Minibinder variants against an adenine-specific DNA methyltransferase

The binder covers a surface of this site-specific DNA methyltransferase that consists mostly of loops, together with a helical patch and a little strand. Exposed aromatic rings lie among charged side chains, many of them lysines and arginines.

Target sequence: MYIKSPLNYTGGKYKILKPVLGAFPRQIGSFVDLFAGGFNVGINVEADRIFCNDQITYLIGMYDMFRKTDTEVLLTRIRSLIGSYQLTQQNKEGYYALRRHYNESRDLTELFVLTCYAFNHQIRFNNSHEFNSPFGKNRSSFNGTIEKNLTAFCRALKEKNISFYTTDFREMNLDFLGENDLIYCDPPYLISTGSYNDGNRGFKDWHEEEEEALLTLLDRLNDQGTRFALSNVLYHKGLSNDLLIDWSKKYHITCIDKSYANCNYHFKDRDAVTVEVLITNYVPEGMEE

Starting minibinder, 90 residues: SEYKKLKKKQEKANKKNKKFLKKFKKKLKKGKITLKSVEKFKKALNNYLDILDVYEEYILDNGIKEDVDYSVLIMFFDILQDPEVKSYIQ

Computed backbone of the complex, before any changes:
Amino acid sequence: MYIKSPLNYTGGKYKILKPVLGAFPRQIGSFVDLFAGGFNVGINVEADRIFCNDQITYLIGMYDMFRKTDTEVLLTRIRSLIGSYQLTQQNKEGYYALRRHYNESRDLTELFVLTCYAFNHQIRFNNSHEFNSPFGKNRSSFNGTIEKNLTAFCRALKEKNISFYTTDFREMNLDFLGENDLIYCDPPYLISTGSYNDGNRGFKDWHEEEEEALLTLLDRLNDQGTRFALSNVLYHKGLSNDLLIDWSKKYHITCIDKSYANCNYHFKDRDAVTVEVLITNYVPEGMEE
Amino acid sequence: SEYKKLKKKQEKANKKNKKFLKKFKKKLKKGKITLKSVEKFKKALNNYLDILDVYEEYILDNGIKEDVDYSVLIMFFDILQDPEVKSYIQ
């Protein structure tokens, strides 16, 4: 089975990991997860080196802390915080006390514990960059499922060759990537809404300008001989991303469902419910028909 | 007083958003929500949470023991779990 991120971060790919990873090359030198988010894709990739990038500094900082900290020491710190603040599914006062302390300390273990007790396990920041997810009364706790996911995630972080970056995708130096490498892009989708509060400077709203910059970058990587895989949505309930649809005509499109025989590259039917795709500049193995 | 001012603002936000969410749920049941309506939902949720945050912080800081009405927050939560709403959210 796949390693699941211990974070409930928006845009997670856990449920579609099999078809996404199945469309990757079998041999990968350097793998770049350019918009890592919850890191569900990158943590499950077999590659010689993994580059984990996201502009959101607390995400990358948390992954680095998970890797550097002995897992049993981390679990002891988590349980100590739970005990000290008397965190339960019912103790609102304890939750808000920890939340207030975190907004002064910025300790990443405290942030992780807060996400465990937050409504919907959500990481939410206001425009002053203060964590402000409300309490998840009767819904949220540090449970056995989260502990199991965290333990497996921490093990993988320690075992794989991962480098961490907090770079805007436009600023990342990708010149070192060659023909045996793969860059994976899971940006915000133009015809979806992004995170409902990004807390300011960690992640910007995604508009046509950002999308055009990414597509230009991918064209340049193609000219460089580097393989790319781009996750996106082309159609949703009468909406279409015409810019992306037109751009993708020069590349290969894999529909993210299991019906290869029904994969339709003709996008005339804009009433299609949703067309989630992986756009590649290579032919995925097992798709050669 | 500051307490009374904040409490009235919170109660007004509850009433306003309860009406909004009932209308949104009707559209949802009829399959008539759009990306624009989900963006409005997102904006309403963010504004509501900001108001709730200010009120809860004040009552905790001042030792005020209050049974805060979370029914509107629960309505926002339940709607966020609907697959149709999720289909517009990455």

All structures and binding effects here are model predictions, and experiments might show something different. Each design is made from the best one so far, called the reference, and ranked against it.

Applied to the starting reference, Y88E is predicted to disfavor binding. Y88, in the binder's fourth helix, rests against target H236 and K237 and shares a backbone hydrogen bond with target T193. The variant cannot be placed reliably, so its contacts are unknown, but glutamate probably cannot replace the ring's broad packing surface.

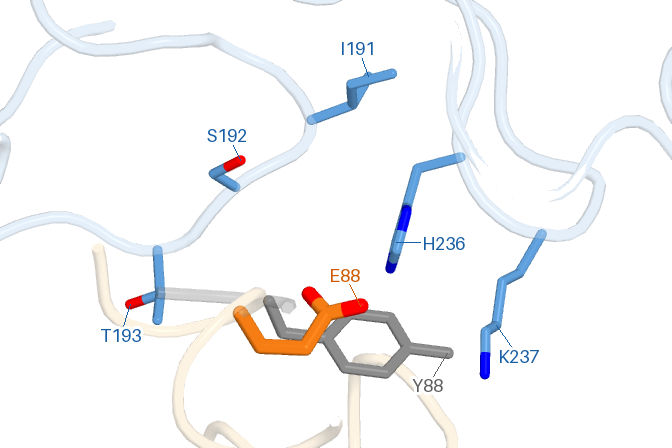
Y88E laid onto the reference pose, with the old side chain gray, the new one orange, and target residues including T193, H236 and K237 blue. Each close-up shows one of several predicted models, with close polar atoms joined by dashes; the text follows the consensus of the predictions, so the two can differ.

The predicted consequence of Q90H is strengthened binding. The binder's last residue lies against target P188 and Y189. Histidine keeps that packing and the hydrogen bonds to the target backbone at P187 and T193, gives up those at G11 and Y189, and adds one to target D186. Pairing a polar ring with this carboxylate may explain the gain. Q90H is carried forward.

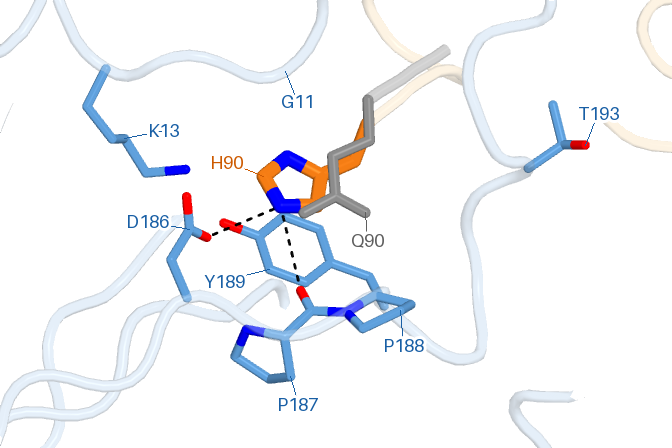
Q90H among target G11, D186, P187, P188, Y189 and T193.

With E57M installed, the design is expected to prove a superior binder. This second-helix position exchanges a salt bridge to target R99 for packing against target Y96. Covering an aromatic ring with flexible, nonpolar methionine is plausibly worth more, especially as binder D53 also pairs with R99. E57M joins the reference.

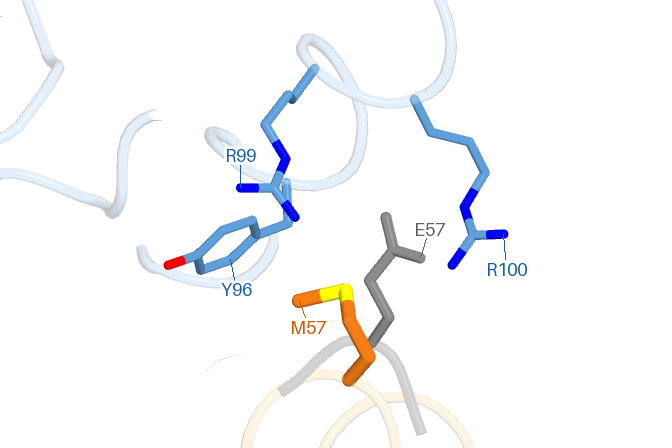
E57M beside target Y96, R99 and R100.

The Y88Q substitution reduces computed affinity for the target. Glutamine touches and hydrogen-bonds to target H236, but loses the packing against target K237, and its backbone bonds to target S192 in place of T193. Together with Y88E, this suggests that the site prefers a large ring to a smaller polar group. Y88 stays.

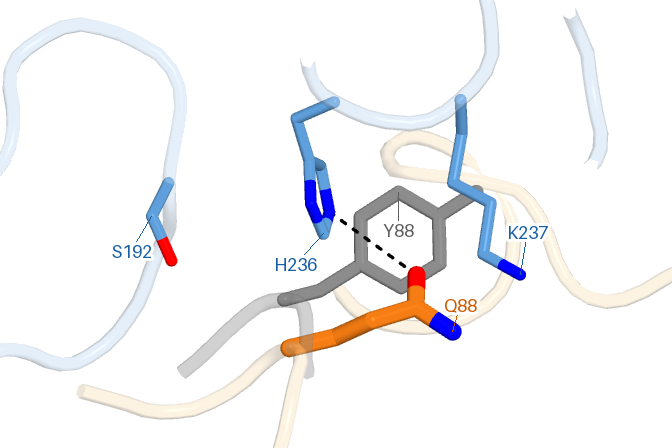
Y88Q with target S192, H236 and K237.

In the modelled complex, K42H/D61L/H90E is an affinity-reducing change. In the second helix, H42 lacks lysine's hydrogen bonds to target T193 and G194, and L61 cannot keep the salt bridge to target R100. At the terminus, E90 gives up histidine's contacts and touches target T10, perhaps repelled by target D186. The whole binder also shifts, and the loss cannot be assigned to one mutation.

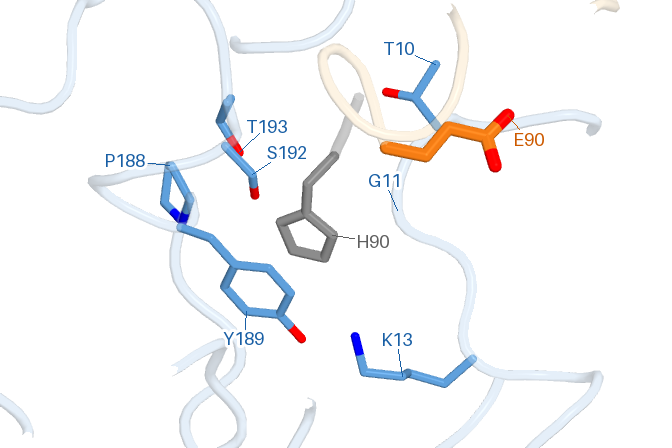
H90E near target T10, P188, Y189 and T193.

With E39L, the binder appears in the prediction to hold the target about as tightly. In the second helix, E39 only grazes target T193, whereas leucine settles against it. This small nonpolar contact seems to add little, and the reference keeps E39.

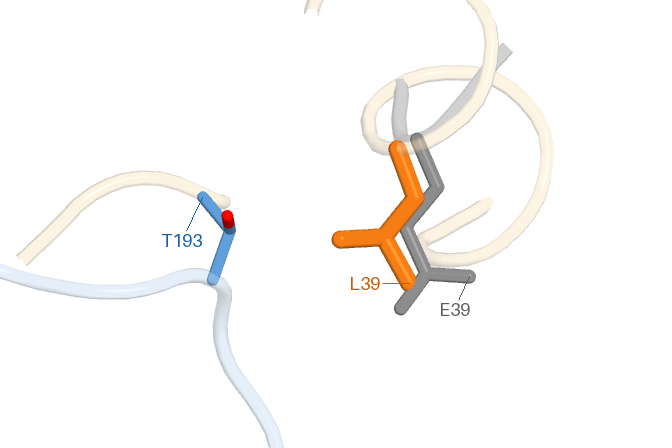
E39L next to target T193.

Applied to the reference, L45K/L60Q/D61N is predicted to disfavor binding strongly. All three sit in the second helix, where L45 contacts target Y196, L60 lies against target E93 and Y96, and D61 pairs with target R100. No dependable bound arrangement emerges. Removing two hydrophobic side chains and a salt bridge together may leave the helix poorly anchored.

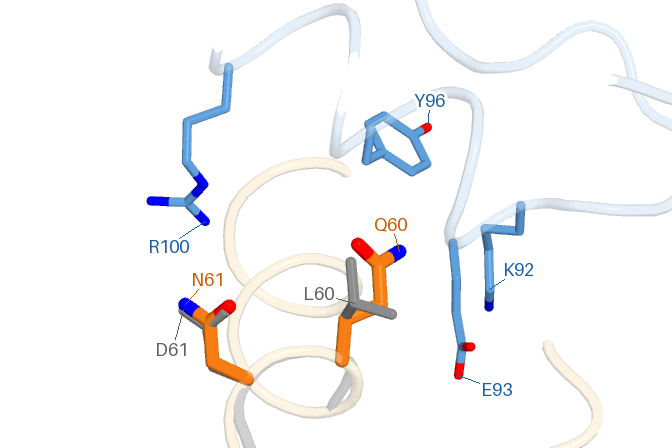
L60Q and D61N laid onto the reference pose, beside target K92, E93, Y96 and R100.

The computed consequence of L45H/M57Y is weakened binding. Y57 keeps methionine's contact with target Y96, reaches target R99 and R100, and hydrogen-bonds to R99. H45, however, loses the packing against target Y196, as does binder F77. Uncovering that ring may outweigh the added contacts, though neither mutation is tested alone.

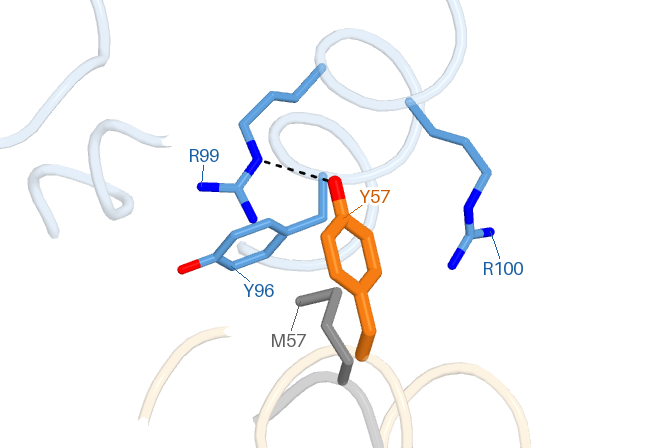
M57Y with target Y96, R99 and R100.

With L80K/I89K installed, the design is expected to be a roughly equivalent binder. In the third helix, K80 trades packing against target Y196 for a hydrogen bond to target Q122. In the tail, where I89 makes only glancing contact, K89 bonds to target Y189, S192 and E276 but approaches the positive charge of target K13. Gains and costs may cancel, and neither mutation is kept.

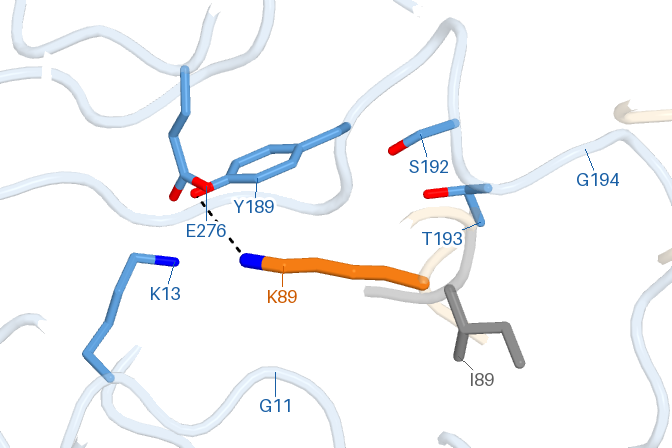
I89K among target K13, Y189, S192 and E276.

The L60K substitution reduces predicted affinity. Lysine still lies against target Y96 but loses leucine's contact with target E93 and forms no salt bridge to it. A positive charge may also be unwelcome near target R100.

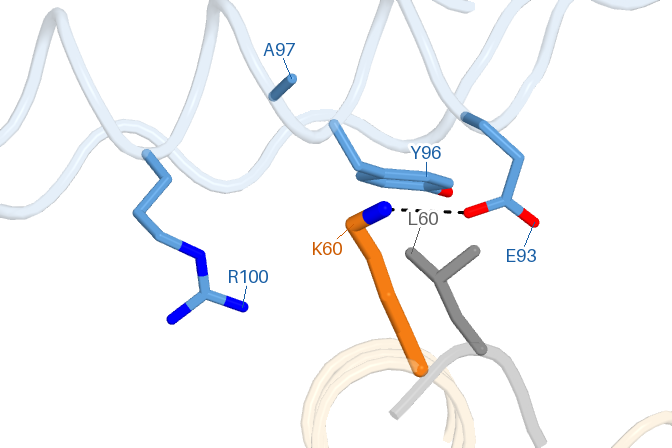
L60K beside target E93, Y96, A97 and R100.

For the modelled complex, L60D/Q81N is an affinity-enhancing change. D60 keeps contact with target Y96 and forms a salt bridge with target R100, while position 81 in the third helix only brushes target N120 before and after. The charge pair is a plausible cause that fits the L60K result, although its effect is not isolated. Both mutations enter the reference.

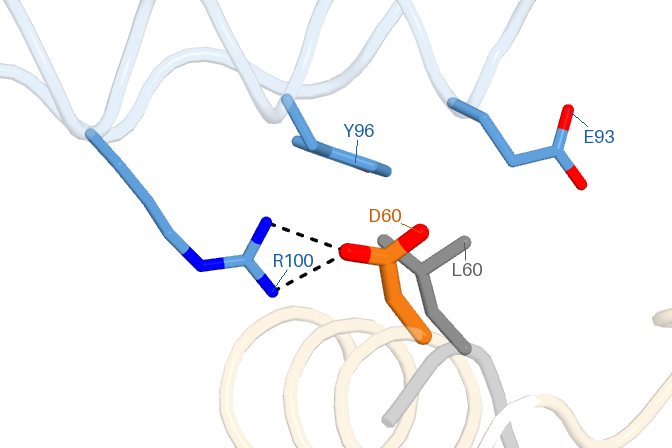
L60D with target E93, Y96 and R100.

With F77V/H90S, the binder is predicted to hold the target far less tightly. V77, in the third helix, still meets target F119 and N120 but offers less surface than phenylalanine. S90 hydrogen-bonds to target Y189 and S192, yet lacks histidine's contacts with target D186 and G11. Either smaller side chain, or both, could account for the drop.

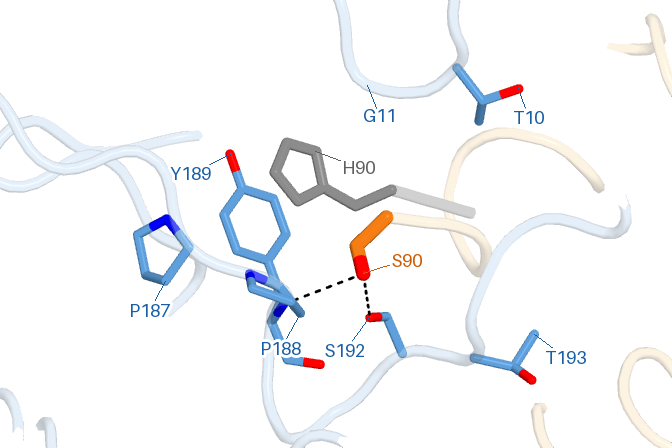
H90S among target G11, P188, Y189, S192 and T193.

Applied to the reference, K42L/D60L/Y70E is computed to favor binding. L42 exchanges hydrogen bonds to target T193 and G194 for packing against target Y196. L60 regains target E93 at the cost of the salt bridge to target R100. In the third helix, E70 drops tyrosine's hydrogen bond to target K92 and lies against target K137, which now pairs with binder D67. Nonpolar cover for Y196 and negative charge around K137 may both help. All three mutations are carried forward, with their separate effects unknown.

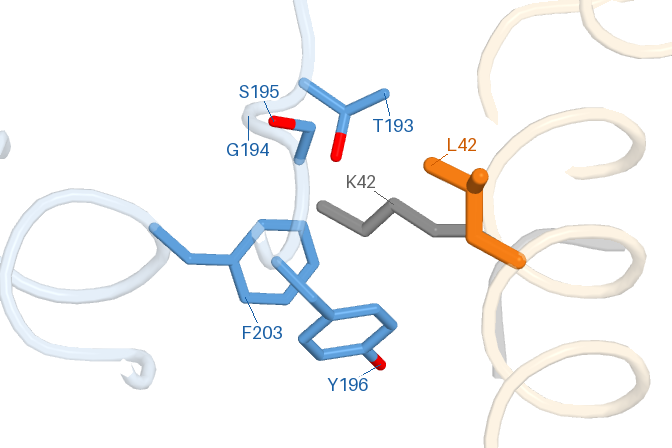
K42L near target T193, G194, S195, Y196 and F203.

The expected consequence of F77K is weakened binding. F77 lies against target F119, N120 and Q122. Lysine keeps the first two contacts but brings its charge close to target R139, and binder I74 loses touch with F119. Repulsion and the loss of aromatic packing probably both contribute.

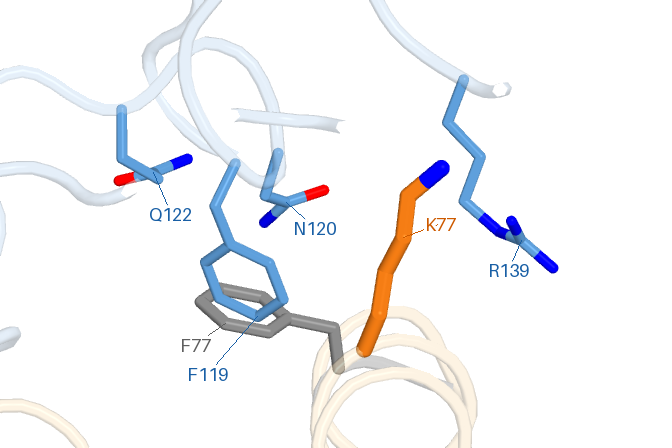
F77K with target F119, N120, Q122 and R139.

With N46L/M57H/E70P installed, the design is predicted to be a far inferior binder. In the second helix, L46 still touches target Y196 but loses asparagine's hydrogen bonds to target R124. H57 no longer covers target Y96, and P70 leaves target K137 without finding a stable partner. Three parts of the interface change together, so no single mutation can be blamed.

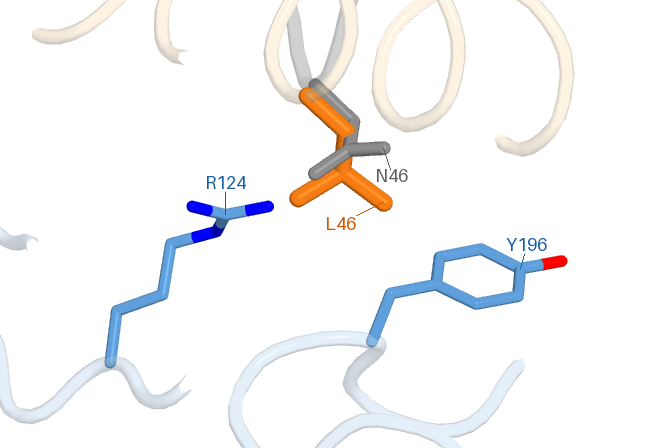
N46L beside target R124 and Y196.

The best design overall is K42L/E57M/Y70E/Q81N/Q90H relative to the start. It ranks far above the start in predicted binding, and its interface is modelled with confidence.

Final sequence: SEYKKLKKKQEKANKKNKKFLKKFKKKLKKGKITLKSVEKFLKALNNYLDILDVYEMYILDNGIKEDVDESVLIMFFDILNDPEVKSYIH

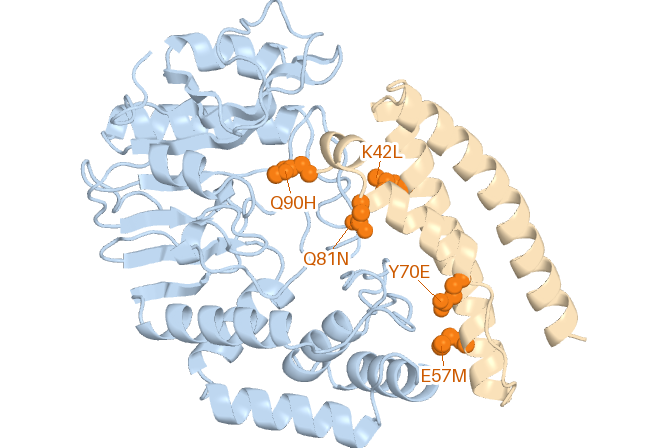
The final complex, with the target pale blue, the binder pale orange, and side chains that differ from the start as orange spheres.

The predictions favor a binder that covers this target's aromatic rings with nonpolar side chains: M57 on target Y96, F77 on target F119 and, less certainly, L42 on target Y196. Near the binder's C-terminus they favor two rings, Y88 against target H236 and K237, and H90 within hydrogen-bonding reach of target D186. Around these, the best design keeps polar N46 and acidic D50 on target R124, while its acidic D53, E56, D61, D67 and E84 pair with target R99, K92, R100, K137 and K237, respectively. Both leucine and aspartate appear at binder position 60 in favored designs.

The predictions argue against lysine at binder positions 60 and 77, and against glutamate or glutamine at 88. Replacing binder L45, N46, D61 or H90 also looks risky, although that evidence comes only from combined mutations.